# Computational notebook: a nanobody on a charged helical face

One tyrosine stands out on this face of the target, the only aromatic side chain in a patch of helix and loop otherwise crowded with charged residues. The target is the small subunit of exodeoxyribonuclease 7 from Alphaproteobacteria, part of an enzyme that degrades single-stranded DNA. The binder is a nanobody. All structures, contacts and rankings here are computed, and none has been tested by experiment.

Target sequence: MTDLGTIEEMSFEQAMAELEKTVNRLESGDTPLDESIRLFEYGSRLKKRCEFTLKAAQEKIEKITLDANGVPEGVEEAPF

Starting nanobody: EVQLVESGGGLVQAGGSLRLSCVASGITLSTDYVAWYRQPPGNERDWVATIIGSTPLYADSVKGRFTVSRDNAKNTLYLQMNSLEPEDTATYYCWDDDAKIWGQGTLVTVSS

Co-folded model of the target and the binder:
Amino acid sequence: MTDLGTIEEMSFEQAMAELEKTVNRLESGDTPLDESIRLFEYGSRLKKRCEFTLKAAQEKIEKITLDANGVPEGVEEAPF
Amino acid sequence: EVQLVESGGGLVQAGGSLRLSCVASGITLSTDYVAWYRQPPGNERDWVATIIGSTPLYADSVKGRFTVSRDNAKNTLYLQMNSLEPEDTATYYCWDDDAKIWGQGTLVTVSS
């Protein structure tokens, strides 16, 4: 099914954009309490998704460094 | 003219269903935050459902019974209301957070 934005399918960039929208709405200061609670819960889940995708990226960078004994771009690489 | 126009309200028996529409004209519906609120007779406006980005959120009182959706080609926000209860009787309003505007409202009356 298309059109569903599930958190577990979001990239880091998608989750961060959603988190920014959520924070912006909360900072407006005029949301009813029940709406604010749901937004906070959503934001908390988005934060966890951002952390998950960031950790996964960090692990990929670490594996590249170990495997290559250097780095592709922005990390060390042994020239030959 | 920039406006939101709600429609689809009416009188329905408890347990019934209605589908509300909110058509935007003069603007494109916000891709960041659009929502439905309702105002029961003699009471303050309550939050019902929101699409934030691509994600729907619901008030506890309607979760599992109501579904919010949008059709960007028709510039329309929808609220599918199932298993209606007398407590759902209210005027339903559409909100666009970019434009900071409300629609005129559409009355839903649920009889027991």
């Amino acid at each position: 099914m298309t059109d569903l934005g599930t958190i577990e399918e979001m990239s880091f960039e998608q989750a961060m954009a959603e988190l920014e929208k959520t924070v912006n709405r909360l900072e407006s200061g005029d949301t009813p309490l029940d709406e604010s609670i749901r937004l906070f819960e959503y934001g908390s889940r988005l934060k966890k998704r951002c952390e998950f995708t960031l950790k996964a990226a960090q692990e990929k960078i670490e594996k590249i460094t170990l495997d290559a004994n250097g780095v592709p771009e922005g990390v060390e690489e042994a020239p030959f | 003219e920039v406006q939101l126009v709600e429609s689809g309200g009416g009188l329905v028996q408890a347990g019934g269903s209605l589908r509300l529409s909110c058509v935007a004209s003069g603007i494109t519906l916000s891709t960041d935050y659009v929502a439905w609120y309702r105002q029961p007779p003699g009471n303050e406006r309550d939050w019902v459902a929101t699409i934030i980005g691509s994600t729907p959120l619901y008030a506890d009182s309607v979760k599992g019974r109501f579904t919010v959706s949008r059709d960007n080609a028709k510039n329309t926000l929808y609220l599918q209301m199932n298993s209606l209860e007398p407590e759902d009787t209210a005027t339903y309003y559409c909100w666009d957070d970019d434009a900071k505007i409300w629609g005129q409202g559409t009355l839903v009356t649920v009889s027991s």

Numbering is sequential along each chain shown, not an antibody scheme.

## The tyrosine and its charged surroundings

The tyrosine is Y42 of the target. In the starting design, binder residues I52, T55 and L57, all in CDR2, pack on it, and T55 also hydrogen-bonds to it. Around this center, charges pair up: binder D32 (CDR1) with target K21, D97 (CDR3) with R25, and D60 (framework) with R38. Binder Y33 (CDR1) packs on target R25 and L39 and hydrogen-bonds to E35. Framework residues Y37 and W47 cover the stretch from P32 to R38. This design is the first incumbent.

## CDR1 and the CDR2 strand

The first candidate carries D32K and L57T. It ranks far lower than the incumbent, which stays. D32 had paired with target K21 and L57 had packed on Y42; with both changed, the model settles on no reliable placement. A likely reason is charge, since a lysine at 32 would face K21 with the same sign, but the pair cannot be separated.

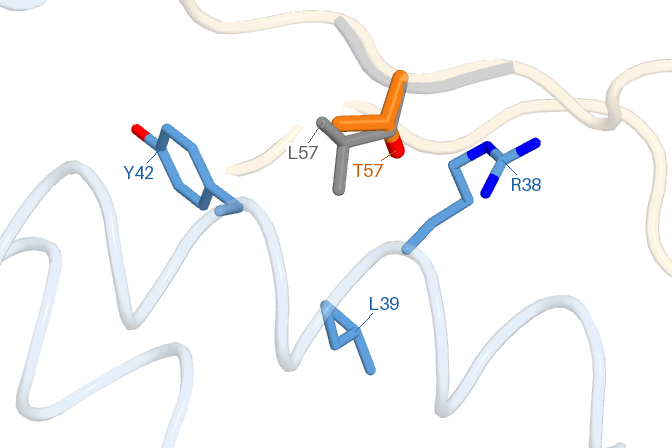
L57T laid onto the earlier pose, with the old side chain gray, the new one orange and target residues R38, L39 and Y42 blue. Only one of the repeated predictions is pictured each time, with dashes for its possible hydrogen bonds; the text follows the consensus of the predictions, so the two can differ.

Next come Y33Q and T55L, and the result is again far below the incumbent, which is kept. Y33 had covered target R25 and L39 and hydrogen-bonded to E35, while T55 had bonded to Y42. No dependable pose replaces them. Glutamine has no ring and leucine cannot hydrogen-bond through its side chain, so each mutation plausibly gives something up.

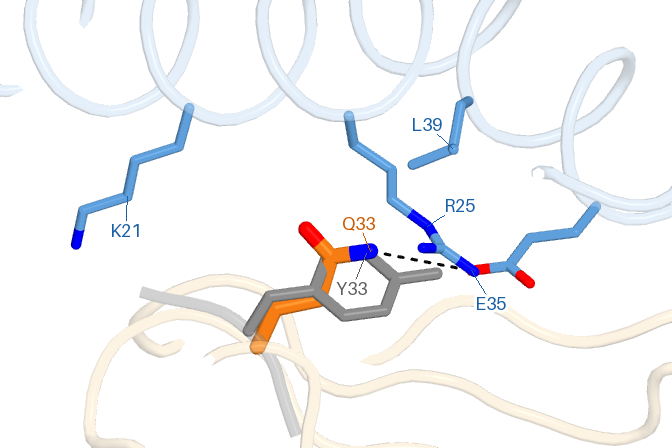
Y33Q near target residues K21, R25, E35 and L39.

Y33G is then paired with T50R, a CDR2 change. This candidate ranks level with the incumbent, so nothing is carried forward. G33 makes no lasting contact, but R50, where a threonine had only grazed E35, now packs on target R25 and L39 and forms a salt bridge with E35. The arginine may make up for the missing tyrosine, even with R25's like charge nearby and the D32–K21 salt bridge lost.

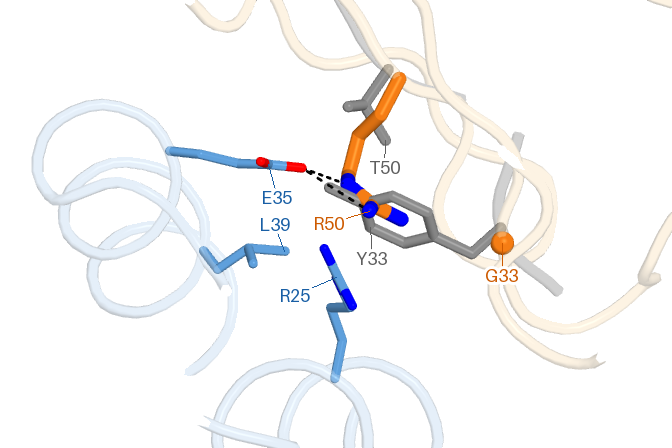
T50R and Y33G near target residues R25, E35 and L39.

## The CDR2 tip and position 33

G53R and S54H change the tip of CDR2. The candidate ranks lower, and the incumbent stays. On paper the new contacts look good: R53 packs on target E18 and forms a salt bridge with it, and H54 packs on T6, where the old residues had made only glancing contact. D97 loses its packing on R25, but the contacts do not clearly explain the drop.

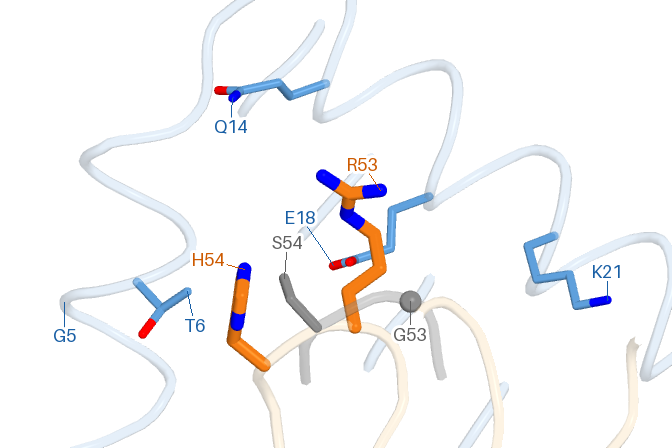
G53R and S54H near target residues G5, T6, Q14, E18 and K21.

The next mutations are Y33H and L57E. Far lower is the verdict, and the incumbent holds. Y33's contacts with R25, L39 and E35 and L57's packing on Y42 give way to no trustworthy pose. Glutamate puts a charge where a greasy side chain had met an aromatic ring, which probably hurts, though histidine's share is unknown.

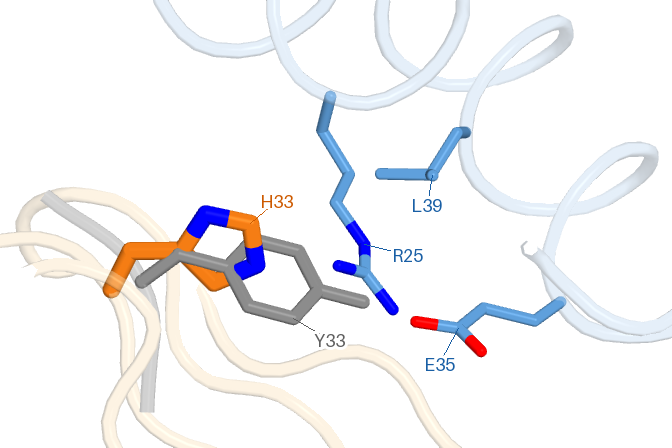
Y33H laid onto the earlier pose, near target residues R25, E35 and L39.

T50Y and L57Y place two tyrosines in CDR2. This candidate, too, ranks far below the incumbent, which remains. T50 had only brushed E35 and L57 had packed on Y42; the model now finds no clear arrangement. Bulk at 57 is one possible cause, since position 50 has already accepted a long arginine.

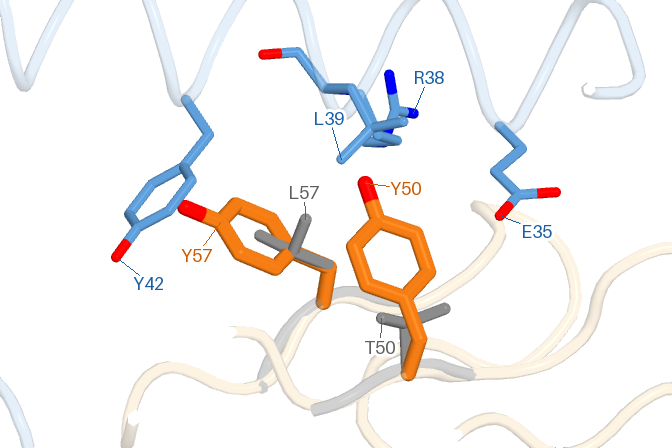
L57Y and T50Y laid onto the earlier pose, near target residues E35, R38, L39 and Y42.

Y33I and G53E are tried together. The candidate falls far below the incumbent, and neither mutation is kept. The tyrosine's contacts with R25, L39 and E35 are gone, and no firm pose takes their place. Isoleucine cannot hydrogen-bond to E35, a plausible cost. E53 would sit near both E18 and K21, so its charge alone settles little.

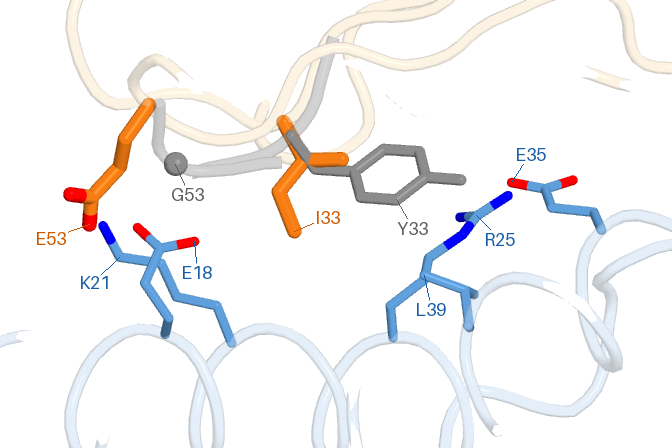
Y33I and G53E laid onto the earlier pose, near target residues E18, K21, R25, E35 and L39.

Y33R and S54K form the next pair. The candidate ranks higher and becomes the new incumbent, carrying R33 and K54. The pose shifts. R33 leaves the tyrosine's old contacts, forms a salt bridge with target E18, hydrogen-bonds to E18's backbone and to T22, and packs on K21 and T22. K54 packs on G5 and T6, and its backbone hydrogen-bonds with that of G5. Arginine's positive charge likely suits E18, but the credit is shared.

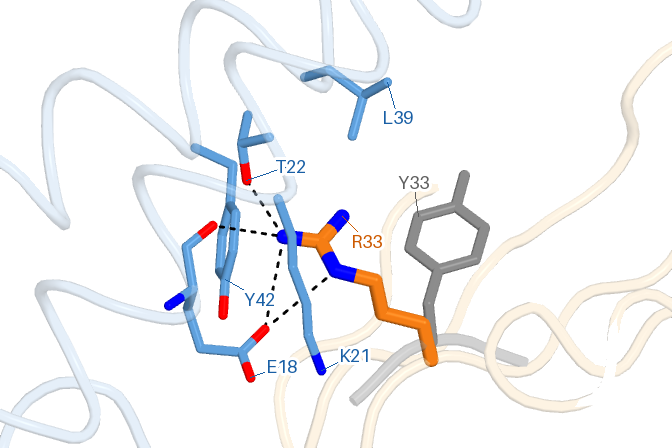
Y33R near target residues E18, K21, T22, L39 and Y42, with the old binder laid onto the new pose.

## Charge at position 33 and the CDR3 acid

R33N is combined with D98Q in CDR3. It ranks far lower, leaving the incumbent in place. R33 had held target E18 and T22, and D98 had lain close to K21; no credible pose survives the change. Both mutations remove a charge that had an opposite partner nearby, which may be the common fault.

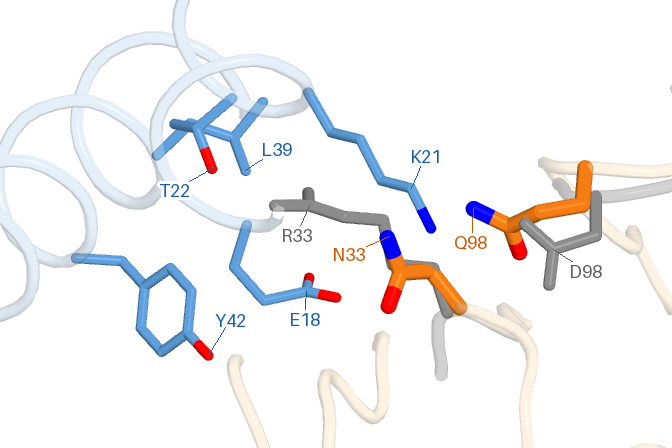
R33N and D98Q laid onto the earlier pose, near target residues E18, K21, T22, L39 and Y42.

In the next candidate, R33E reverses a charge and K54Y swaps lysine for an aromatic. The rank is lower, and the incumbent stays. In a shifted pose, E33 pairs with target R25 but lies close to the like-charged E35, a probable drawback. Y54 gives up the contacts with G5 and T6 for a backbone hydrogen bond to E18. I52 gains packing on K21 and T22, while D32 loses its salt bridge with K21.

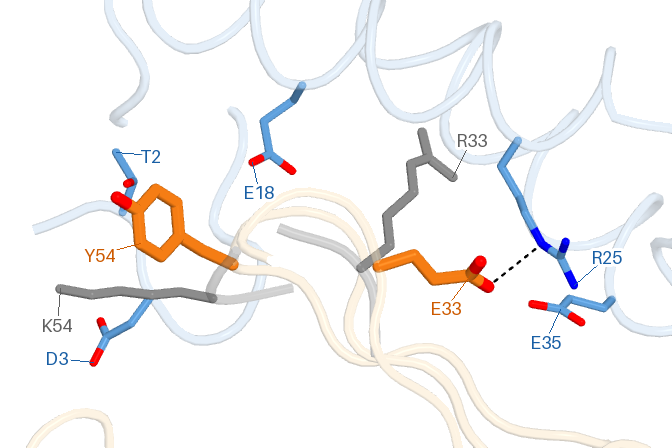
R33E and K54Y near target residues T2, D3, E18, R25 and E35, with the old binder laid onto the new pose.

G53D and D98E follow. The outcome is far lower, with no change of incumbent. E98 does form a salt bridge with target K21, but D32 loses its own to the same lysine. D53 merely grazes G5, and the backbone hydrogen bond between K54 and G5 disappears. A side chain larger than glycine's may disturb that neighboring contact.

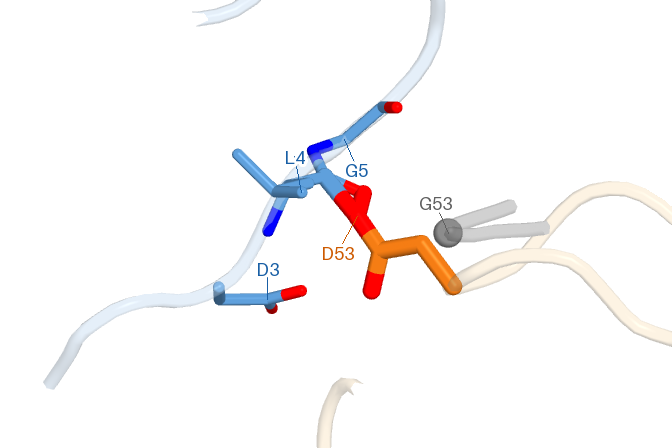
G53D near target residues D3, L4 and G5.

R33Y, a return to the starting residue, comes with G53A. This candidate ranks far lower, and R33 and G53 stay. Y33 recovers its packing on R25 and L39 and its hydrogen bond to E35, while D32 and Y37 regain old packing. Against that, the salt bridge to E18 and K54's contacts with G5 are lost. Tyrosine carries no charge to offer E18, which may matter in this background.

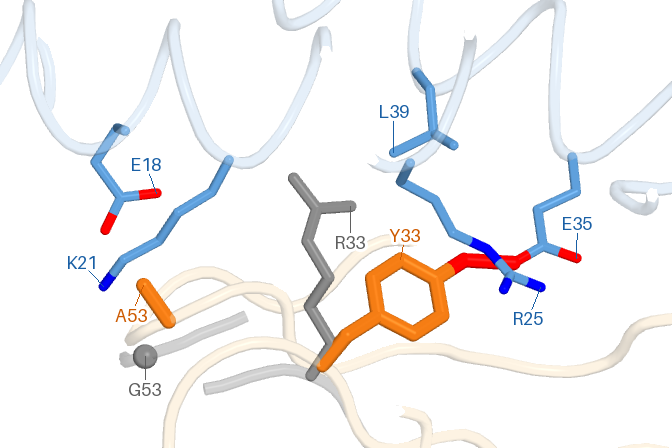
R33Y and G53A near target residues E18, K21, R25, E35 and L39, with the old binder laid onto the new pose.

## Around Y42 and the outer loops

I52E and K54L alter two CDR2 residues. The candidate ranks far below the incumbent, which is retained. I52 had packed on Y42, and K54 on G5 and T6; now no pose can be relied on. Putting a charge in place of isoleucine against an aromatic ring is a likely weakness, though K54L may contribute.

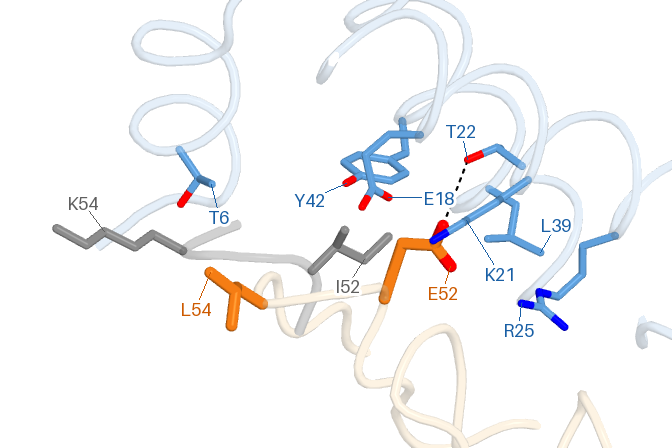
I52E and K54L near target residues T6, E18, K21, T22, R25, L39 and Y42.

L29F in CDR1 is paired with Y58Q in CDR2. The candidate ranks higher, so F29 and Q58 join the incumbent. The contacts give little reason: F29 only skims target M1, Q58 stays as loosely placed by R38 as the tyrosine was, and D32 loses its salt bridge with K21. It also leaves its unfavorable spot close to E18, but the gain remains largely unexplained.

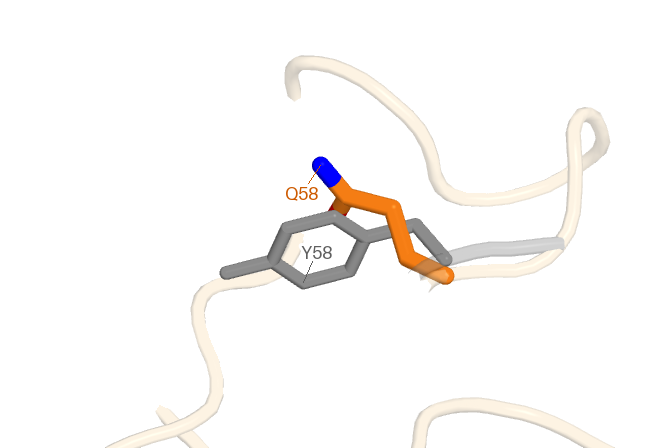
Y58Q, with no target residue close enough to be drawn.

T55D and L57T come next, both beside Y42. This one ranks lower, and the incumbent is unchanged. D55 gains a good deal: a salt bridge with target R45, a side-chain hydrogen bond to the backbone of I7, and packing on T6 and Y42. T57, however, loses the leucine's packing on R38 and Y42. Threonine is smaller and less greasy, so that loss may outweigh the gains.

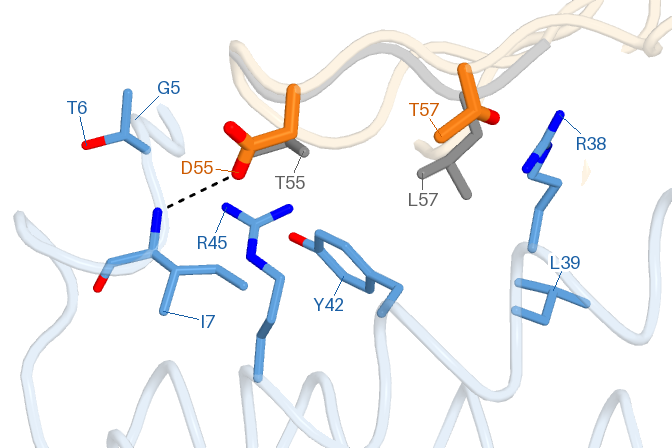
T55D and L57T near target residues G5, T6, I7, R38, L39, Y42 and R45.

F29Y and K54Y put tyrosines in both loops. The candidate ranks far lower, and F29 and K54 are kept. The pose shifts: D32 regains K21, but R33 loses its salt bridge with E18 and its hydrogen bonds to E18 and T22. Y54 hardly meets E18, and K54's contacts with G5 and T6 vanish. Losing the R33–E18 charge pair is the most plausible cost.

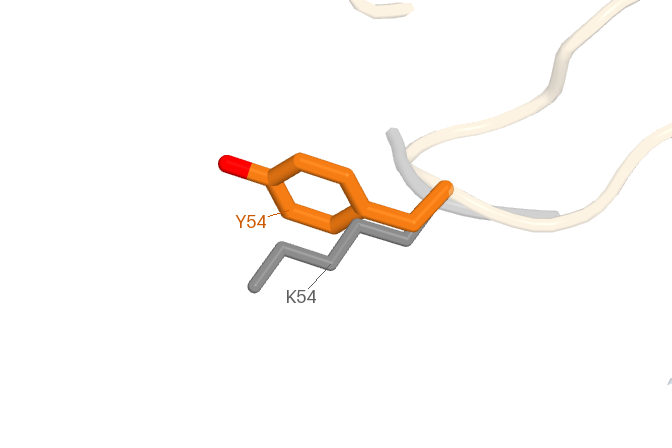
K54Y with the old binder laid onto the new pose; no target residue is close enough to be drawn.

L57Q is joined by D98W. Their candidate lands far below the incumbent, which stands. L57 had packed on R38 and Y42, and D98 had formed a salt bridge with K21; the model offers no convincing pose with the replacements. Tryptophan cannot supply the negative charge K21 had met, a likely loss, though L57Q may share the blame.

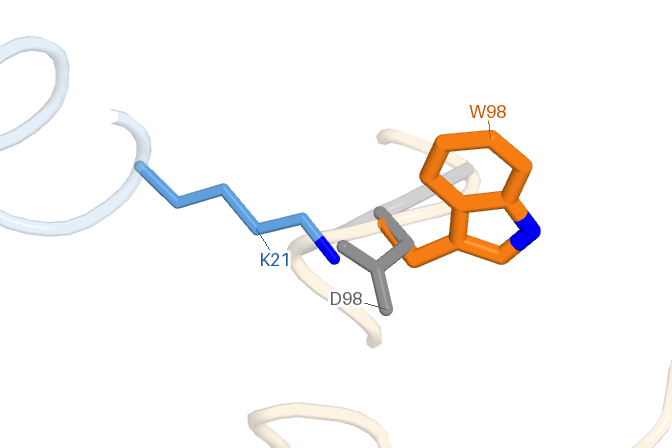
D98W laid onto the earlier pose, near target residue K21.

S30G and T31N are neighboring CDR1 mutations. The candidate ranks higher and replaces the incumbent. N31, where threonine had made no lasting contact, hydrogen-bonds through its side chain to the backbone of target T2 and L4 and packs on D3 and L4. G30 touches nothing steadily. D97 regains a salt bridge with R25, while N72 loses its hydrogen bond to D3. Asparagine's polar side chain plausibly suits the loop backbone.

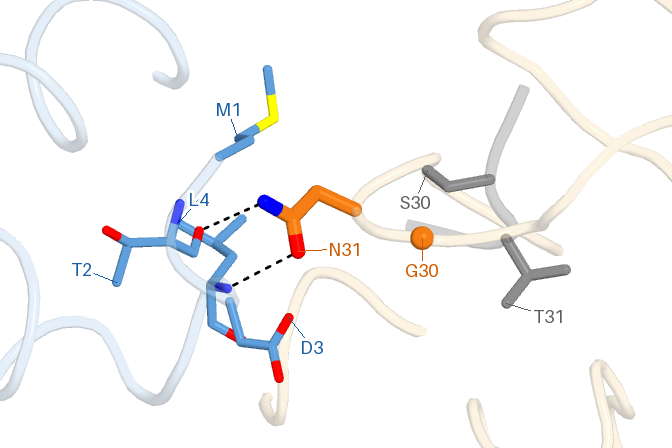
T31N and S30G near target residues M1, T2, D3 and L4, with the old binder laid onto the new pose.

## The final design and what this target wants

This last incumbent is the best design overall, ranking far higher than the start. It carries L29F, S30G, T31N, Y33R, S54K and Y58Q.

Final nanobody: EVQLVESGGGLVQAGGSLRLSCVASGITFGNDRVAWYRQPPGNERDWVATIIGKTPLQADSVKGRFTVSRDNAKNTLYLQMNSLEPEDTATYYCWDDDAKIWGQGTLVTVSS

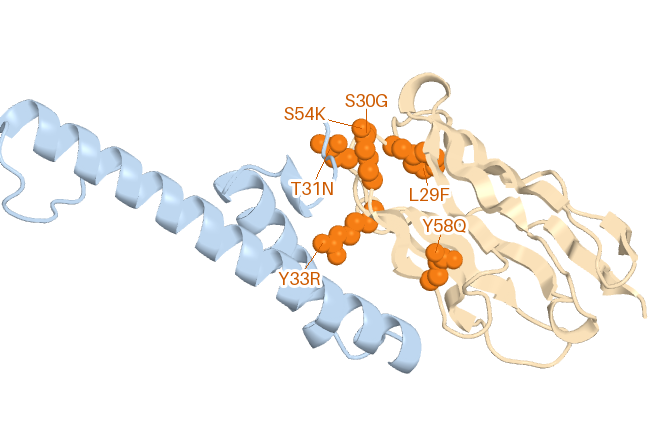
The whole final complex, with the target pale blue, the binder pale orange and the side chains that differ from the start shown as orange spheres.

The predictions favor a binder that matches charges around a greasy center. Near Y42, they favor keeping I52 and L57: every replacement tried at these positions ranks lower, though always alongside another mutation. Polar or charged side chains look risky there, and tyrosine at 57 fares no better.

At 33, arginine is the best choice seen, facing target E18 and T22. Neutral or acidic replacements for it all rank lower, again in company. Acids at 97 and 98 suit R25 and K21, and D60 suits R38; of these, only 98 was varied, and neither losing its charge nor lengthening it to glutamate helped in the pairs tried.

At the CDR2 tip, the predictions favor glycine at 53 and lysine at 54, whose backbone meets G5. At 31, a small polar side chain such as asparagine can reach the T2–L4 loop. Y37 and W47 contact the P32–R38 stretch but were never varied, so their importance is untested.

The main thing to avoid is judging a mutation by one new salt bridge. G53R, D98E and T55D each gain one, yet their candidates all rank lower.